The target is phosphopantetheinyl transferase from Thiohalophilus: MRESEIRLLYINLDPAKIDPETLAAWLGQLPERKQAQIRKHQHHANRVQSTLGWRLVEQAMHQLGFADFTLAAVDFNSPHKSGSAFPADFNISHSGNLVCAAALRDARLGIDVERIRPLKSDVIHKYLNGNEAQQCENEPARFFDFWTQKEAIIKAHGQEGIVRLREVELLNDQGRFADKTWYLTPLHLADGYAGHIATDCPTTRLEIEKVDPYQVRK

The starting binder is a nanobody, numbered sequentially along its chain: QVQLQESGGGLVQAGGSLRLSCAASGTIDPNYDVGWYRQAPGKERELVAGIDSDGTTFYADSVKGRFTISRDNAKNTVYLQMNSLKPEDTAVYYCAVFIYNDGSRNFFNDYWGQGTQVTVSS

The two are predicted to dock like this:
Amino acid sequence: MRESEIRLLYINLDPAKIDPETLAAWLGQLPERKQAQIRKHQHHANRVQSTLGWRLVEQAMHQLGFADFTLAAVDFNSPHKSGSAFPADFNISHSGNLVCAAALRDARLGIDVERIRPLKSDVIHKYLNGNEAQQCENEPARFFDFWTQKEAIIKAHGQEGIVRLREVELLNDQGRFADKTWYLTPLHLADGYAGHIATDCPTTRLEIEKVDPYQVRK
Amino acid sequence: QVQLQESGGGLVQAGGSLRLSCAASGTIDPNYDVGWYRQAPGKERELVAGIDSDGTTFYADSVKGRFTISRDNAKNTVYLQMNSLKPEDTAVYYCAVFIYNDGSRNFFNDYWGQGTQVTVSS
């Protein structure tokens, strides 16, 4: 039996410091439909994050052995999760200075990363159930630990979106959602960040690579 | 910046109907979900119904078959048609808009309405 391997690529940089000409060059390498979608983002930093995330997907898929994969094969029509006809799944997350893309053969995959930051108490109760919320009082890191677990599961499921986040039930390194068990792997990519990967397969190995954004393309 | 305007709440007899509206204004990423939530006094806020940008819906078991969520993308408005109302449906109803950024979401980009009261008398 082949052991599943998650390929995670990430970039750590301040997206606000990328000059417009560099962004334009990177963006121009994406399919025209994705370029149009990214240009609708109001903030420059978000355009940088999205652009880099999609360039990382192509690299992650090549590292999984899909040498003929290109972003032209991606179905950008799904409102929650883009996919392809290849026998692999991929997902993107970015927060603050982190941009991440992960890919995995023959399974569903979701990734979420968040910069840990102070929270107002009413935010916690909007998104977590009472038991979880009680555990997070005055501890923002614990909130983002719960949040990234739930978001990764929702994104791995890839349907119905965030509206059901409160329905995700967490126990140890697993979650239940939509009548299915999801397996969680914590991420420790940088100080001050929380992150998780969720998969629908119980055995995974995680290969992590920090990437230079100026060398994402071959 | 997104602003949400909720309307359509009120007092109704059991078995009656109400239609809630949530209108979003401002410049918005084209990919977003909308959820209707409700919160009765002393209870946790719960999802009632959701709809995504291509019209796919979700309903809580307690309202399935009685409530219908729908979306008018031209007006950036989401509706919740509530039929066969029961006293147990009494709550403040909130709409929330969740905006995507290429599969990466930050909950600070989520918008919540101030709520509209629905009261169902027996």

None of these binders was made or tested, so every structure and binding effect is a prediction.

With the starting nanobody as the template, is the effect of its replacements S53F, D102T and R105Y on affinity positive, negative, or null?

Prediction: Strongly negative, with no reliable binding pose. In the template, S53 only grazes target P79, but CDR3 residues D102 and R105 form salt bridges with target K34 and E151. Losing both charges may explain the drop.

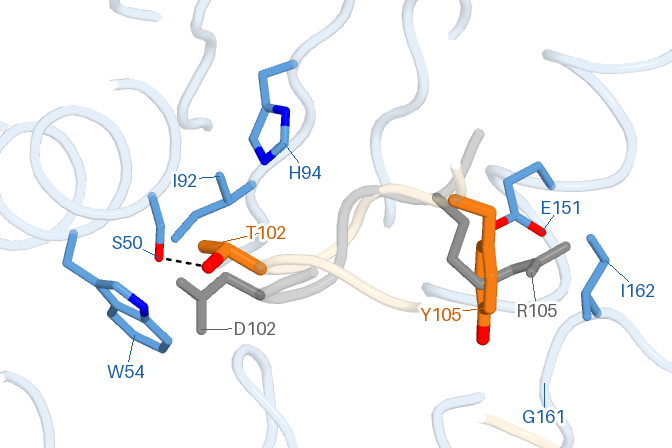
R105Y and D102T, with old side chains gray, new ones orange, and target residues, including W54, E151 and I162, blue. Throughout, dashed lines are the polar contacts of just the one model drawn; the text goes by what most predictions agree on, which may be fewer bonds.

If we introduce D29S, D33G and F98D, should we expect the binder to improve?

Prediction: No, expect a steep decline and an uncertain pose. The template's D29 has no steady partner, but D33 in CDR1 hydrogen-bonds to target H80, and F98 in CDR3 rests against target I162 and V163. Glycine removes the bonding side chain, while aspartate probably suits that nonpolar patch poorly.

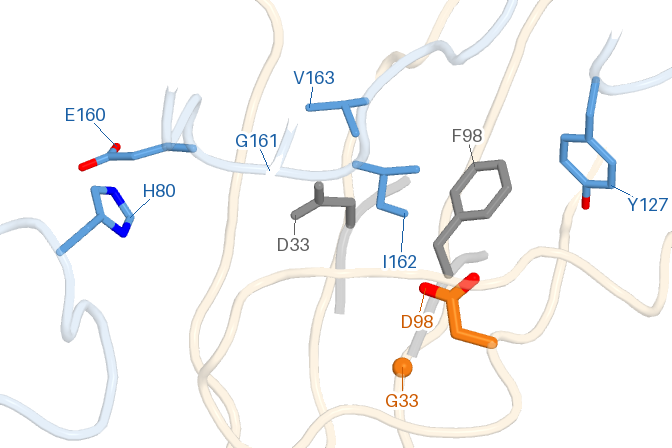
F98D and D33G with target H80, I162 and V163.

Is the Y100F design worth synthesizing if my goal is tighter binding?

Prediction: No, it probably binds worse. Without its hydroxyl, this CDR3 ring moves from target H80 to I162, and hydrogen bonds from other binder residues to target H80, G130 and R166 disappear. The hydroxyl may help seat the loop.

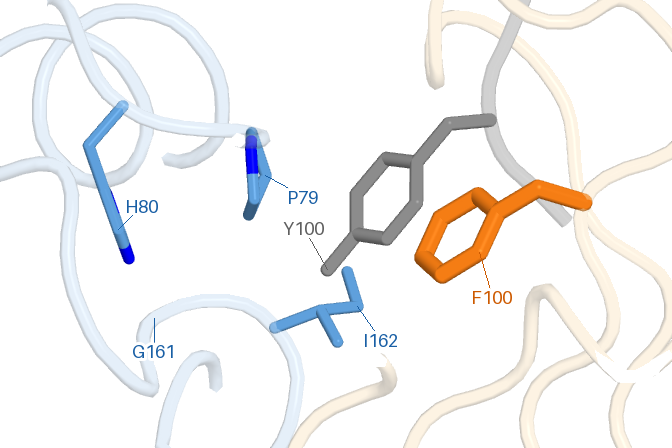
Y100F with target P79, H80 and I162.

Do V34I, G103A and D110E make this a better or a worse binder?

Prediction: A much worse binder, with no dependable pose. The template's V34 only brushes target V163, whereas G103's backbone hydrogen-bonds to target K155, and D110 to target Y127. Larger side chains could upset either CDR3 bond, though their effects cannot be separated.

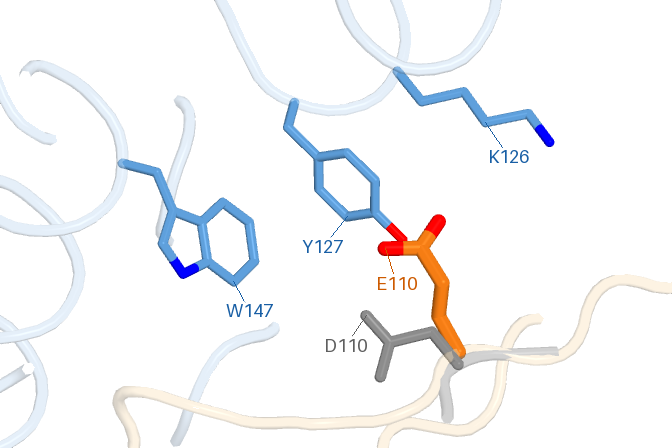
D110E, overlaid on the template's pose, with target K126, Y127 and W147.

Is the effect of Y100A, N106R and F107P on affinity positive, negative, or null?

Prediction: Strongly negative, and the pose is unresolved. In the template's CDR3, Y100 lies against target H80, N106 hydrogen-bonds to target R117, and F107 fills a hydrophobic target pocket of V123, Y127, F143, F144 and W147. Removing both rings and placing a positive charge near an arginine may all contribute.

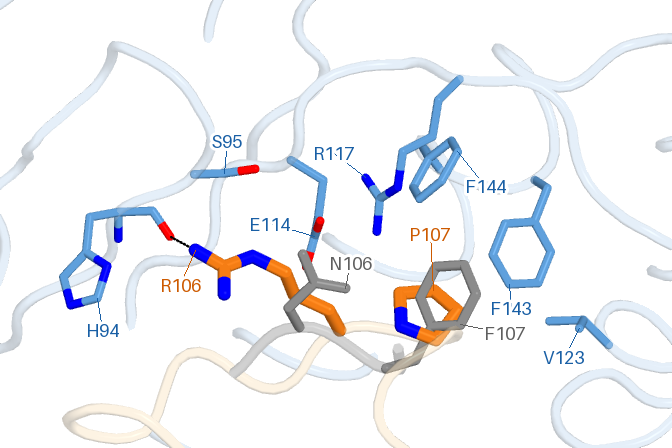
F107P and N106R with target R117, V123, F143 and F144.

If we introduce F108E, should we expect the binder to improve?

Prediction: Yes, improvement is expected. F108 in CDR3 leans on target R117. Glutamate keeps that contact and adds a salt bridge, the likely source of the gain. This design becomes the template.

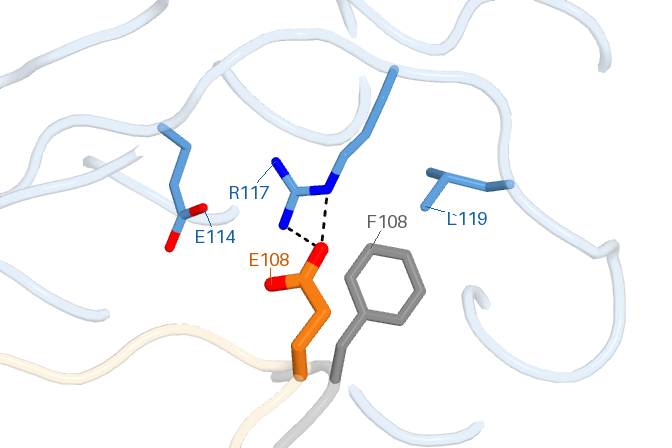
F108E with target E114, R117 and L119.

Is the design with S53D, G103D and E108F worth synthesizing for tighter binding?

Prediction: No, it probably binds far worse, and no clear pose emerges. E108F gives up the salt bridge to target R117, yet the starting nanobody docks with F108, so the other replacements probably matter too. The binder's S53 scarcely meets target P79, while aspartate at 103 may disturb the backbone bond to target K155.

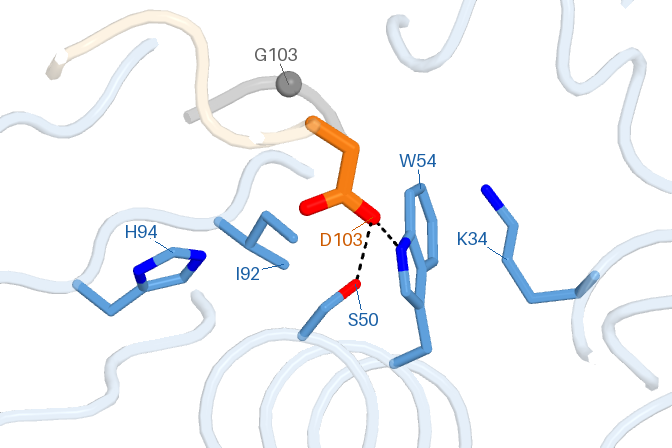
G103D with target K34, S50, W54, I92 and H94.

Does S104G make this a better or a worse binder?

Prediction: A worse binder. S104 in CDR3 sits against target S93 and H94 and hydrogen-bonds to the latter's backbone. Glycine loses these contacts and merely grazes target K155, suggesting that holding this strand takes a side chain.

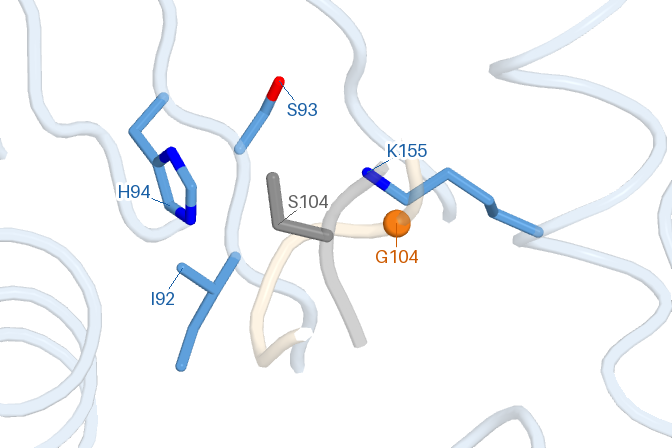
S104G with target S93, H94 and K155.

Is the effect of G35S on affinity positive, negative, or null?

Prediction: Negative. This CDR1 position trades a faint contact with target V163 for one with I162. Some packing is gained elsewhere, but binder D33 loses target H80 and binder L47 loses target V163. Even a small side chain here may nudge the binder out of place.

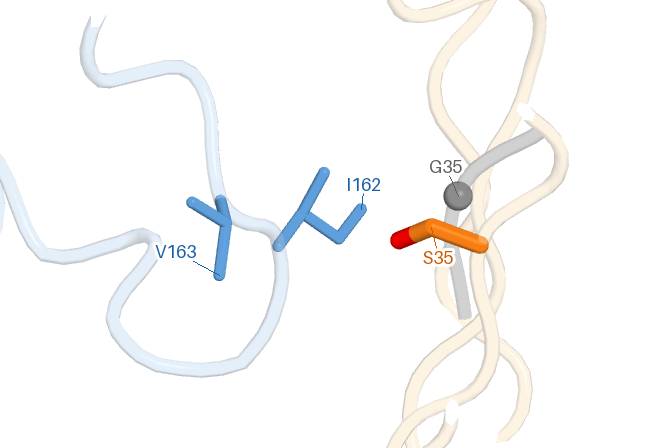
G35S with target I162 and V163.

If we introduce F107S, should we expect the binder to improve?

Prediction: No, expect a decline. The template's F107 contacts target R117, L119, V123, Y127, F143, F144 and W147, of which serine reaches only W147. It appears too small and polar for this pocket.

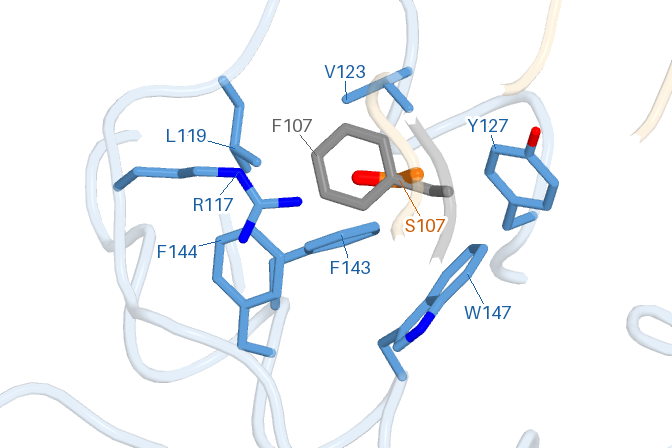
F107S with target V123, Y127, F143, F144 and W147.

Is the design with N31L, S104H and F107L worth synthesizing for tighter binding?

Prediction: Yes, it likely binds better. In CDR1, L31 brushes target P79, where asparagine has no steady contact. Binder H104 keeps serine's contacts with target S93 and H94, and binder L107 keeps the pocket's hydrophobic core, though not target R117 or L119. Elsewhere, binder Y100 gains target P79 and binder D102 loses packing against target S50. The contacts do not single out a cause. All three replacements enter the template.

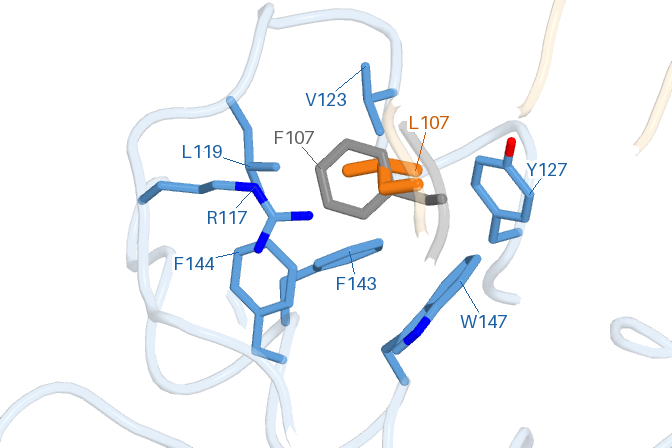
F107L with target V123, Y127, F143, F144 and W147.

Does L31Y make this a better or a worse binder?

Prediction: Neither; it stays comparable. Leucine skims target P79 and tyrosine skims target Q37, so the position seems peripheral. The template keeps L31.

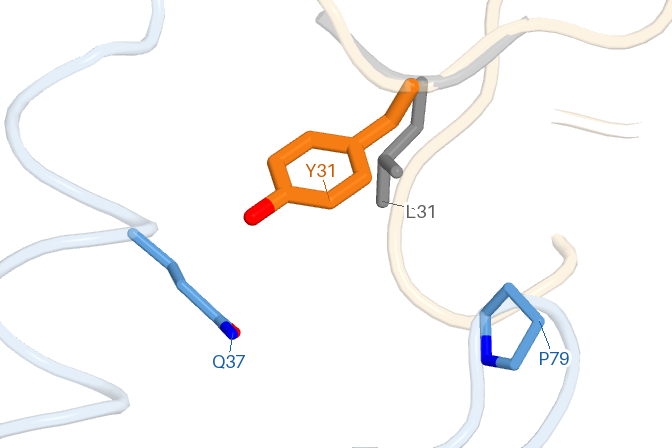
L31Y with target Q37 and P79.

Is the effect of D33N, R105M and D110F on affinity positive, negative, or null?

Prediction: Strongly negative, with a shifted pose. The replacements lose, respectively, the hydrogen bond to target H80, the salt bridge to target E151 and the hydrogen bond to target Y127. Binder M105 and F110 both reach target V163, and binder H104 gains a bond to target E114, but these apparently cannot compensate.

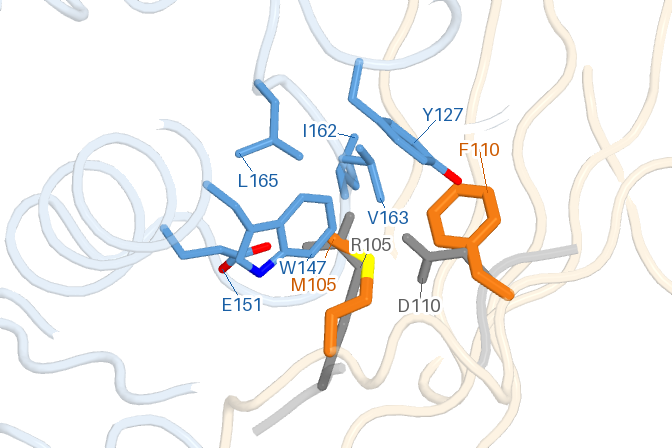
R105M and D110F with target Y127, W147, E151 and V163.

If we introduce G50S, D102S and D110T, should we expect the binder to improve?

Prediction: No, expect a large decline and no trustworthy pose. The template's G50, in CDR2, hardly meets target V163, but its D102 pairs with target K34 and hydrogen-bonds to target W54, and its D110 bonds to target Y127. Neutral hydroxyls may be poor substitutes for these carboxylates.

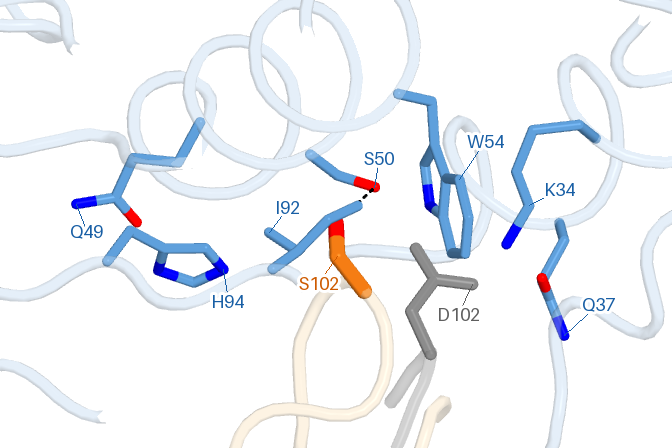
D102S with target K34, S50 and W54.

Is the N106L design worth synthesizing if my goal is tighter binding?

Prediction: No, it probably binds worse. The template's N106 lightly touches target E114 and R117, and leucine is just as loose against target H94, S95 and E114. These contacts explain little, though the polar surroundings may favor asparagine.

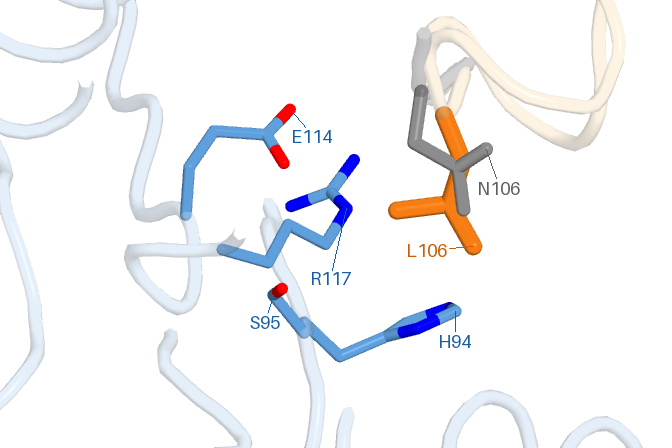
N106L with target H94, S95, E114 and R117.

Do Y100W, E108Q and D110L make this a better or a worse binder?

Prediction: A much worse binder, which cannot be placed reliably. The template's Y100 and D110 hydrogen-bond to target H80 and Y127, and its E108 pairs with target R117. Removing the hydroxyl and both charges plausibly undermines all these links.

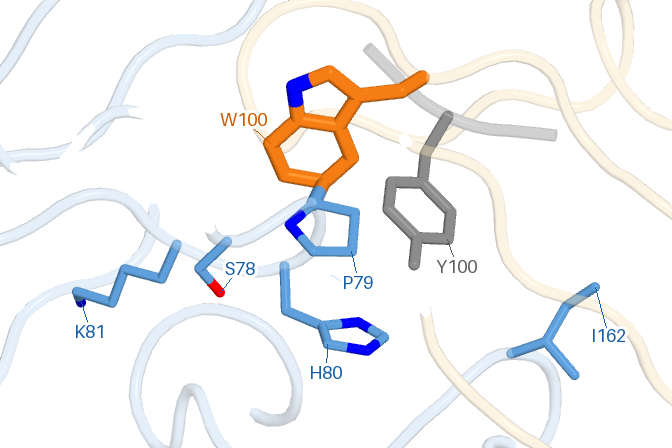
Y100W with target P79, H80 and I162.

Is the effect of G35F on affinity positive, negative, or null?

Prediction: Strongly negative. Where glycine just grazes target V163, phenylalanine presses against both it and I162. However, binder D33 and D52 lose their packing against target H80, and binder Y100 loses target I162. As with serine, added bulk seems to displace more useful contacts.

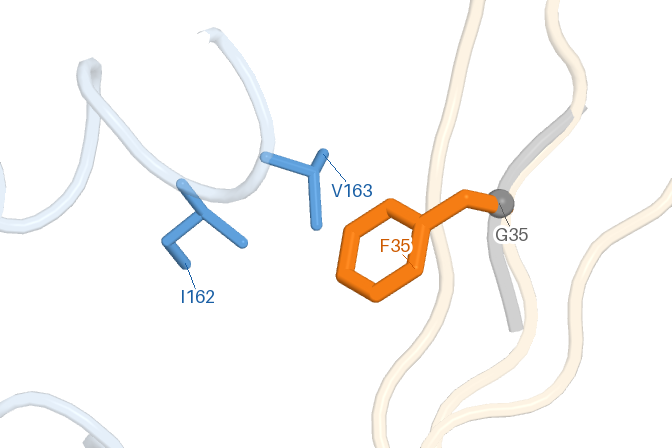
G35F, with the template overlaid on the new pose, beside target I162 and V163.

The best design carries N31L, S104H, F107L and F108E, and is predicted to bind far better than the start, with a confidently modelled interface: QVQLQESGGGLVQAGGSLRLSCAASGTIDPLYDVGWYRQAPGKERELVAGIDSDGTTFYADSVKGRFTISRDNAKNTVYLQMNSLKPEDTAVYYCAVFIYNDGHRNLENDYWGQGTQVTVSS

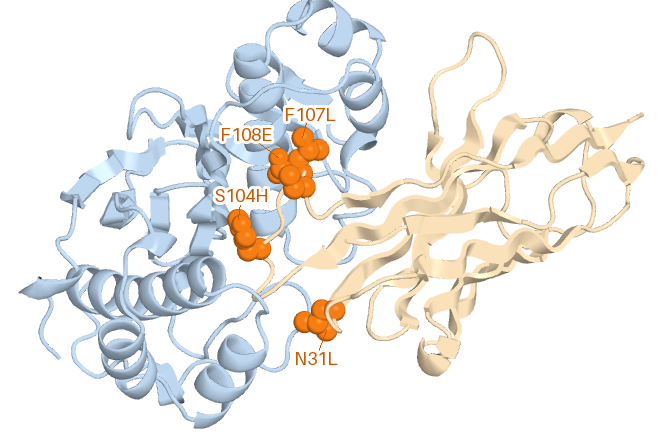
The final complex, with the target pale blue, the binder pale orange and the side chains that differ from the start as orange spheres.

The predictions favor a CDR3 that matches the target's charges: aspartate at 102 for target K34, arginine at 105 for target E151, and glutamate at 108 for target R117, although only the last is examined alone. They also favor leucine or phenylalanine at 107 for the hydrophobic pocket, tyrosine at 100 beside target H80, serine or histidine at 104 to bond with the backbone of target H94, and asparagine over leucine at 106.

Around these, the modelled interface retains hydrogen bonds from binder D33 to target H80 and from binder D110 and W112 to target Y127. Binder L47, F58 and F98 supply nonpolar packing along target I162 to R164, and binder E44 pairs with target R166. The predictions argue against adding a side chain at binder position 35, removing the one at 104, making 107 small and polar, or stripping several charged contacts at once.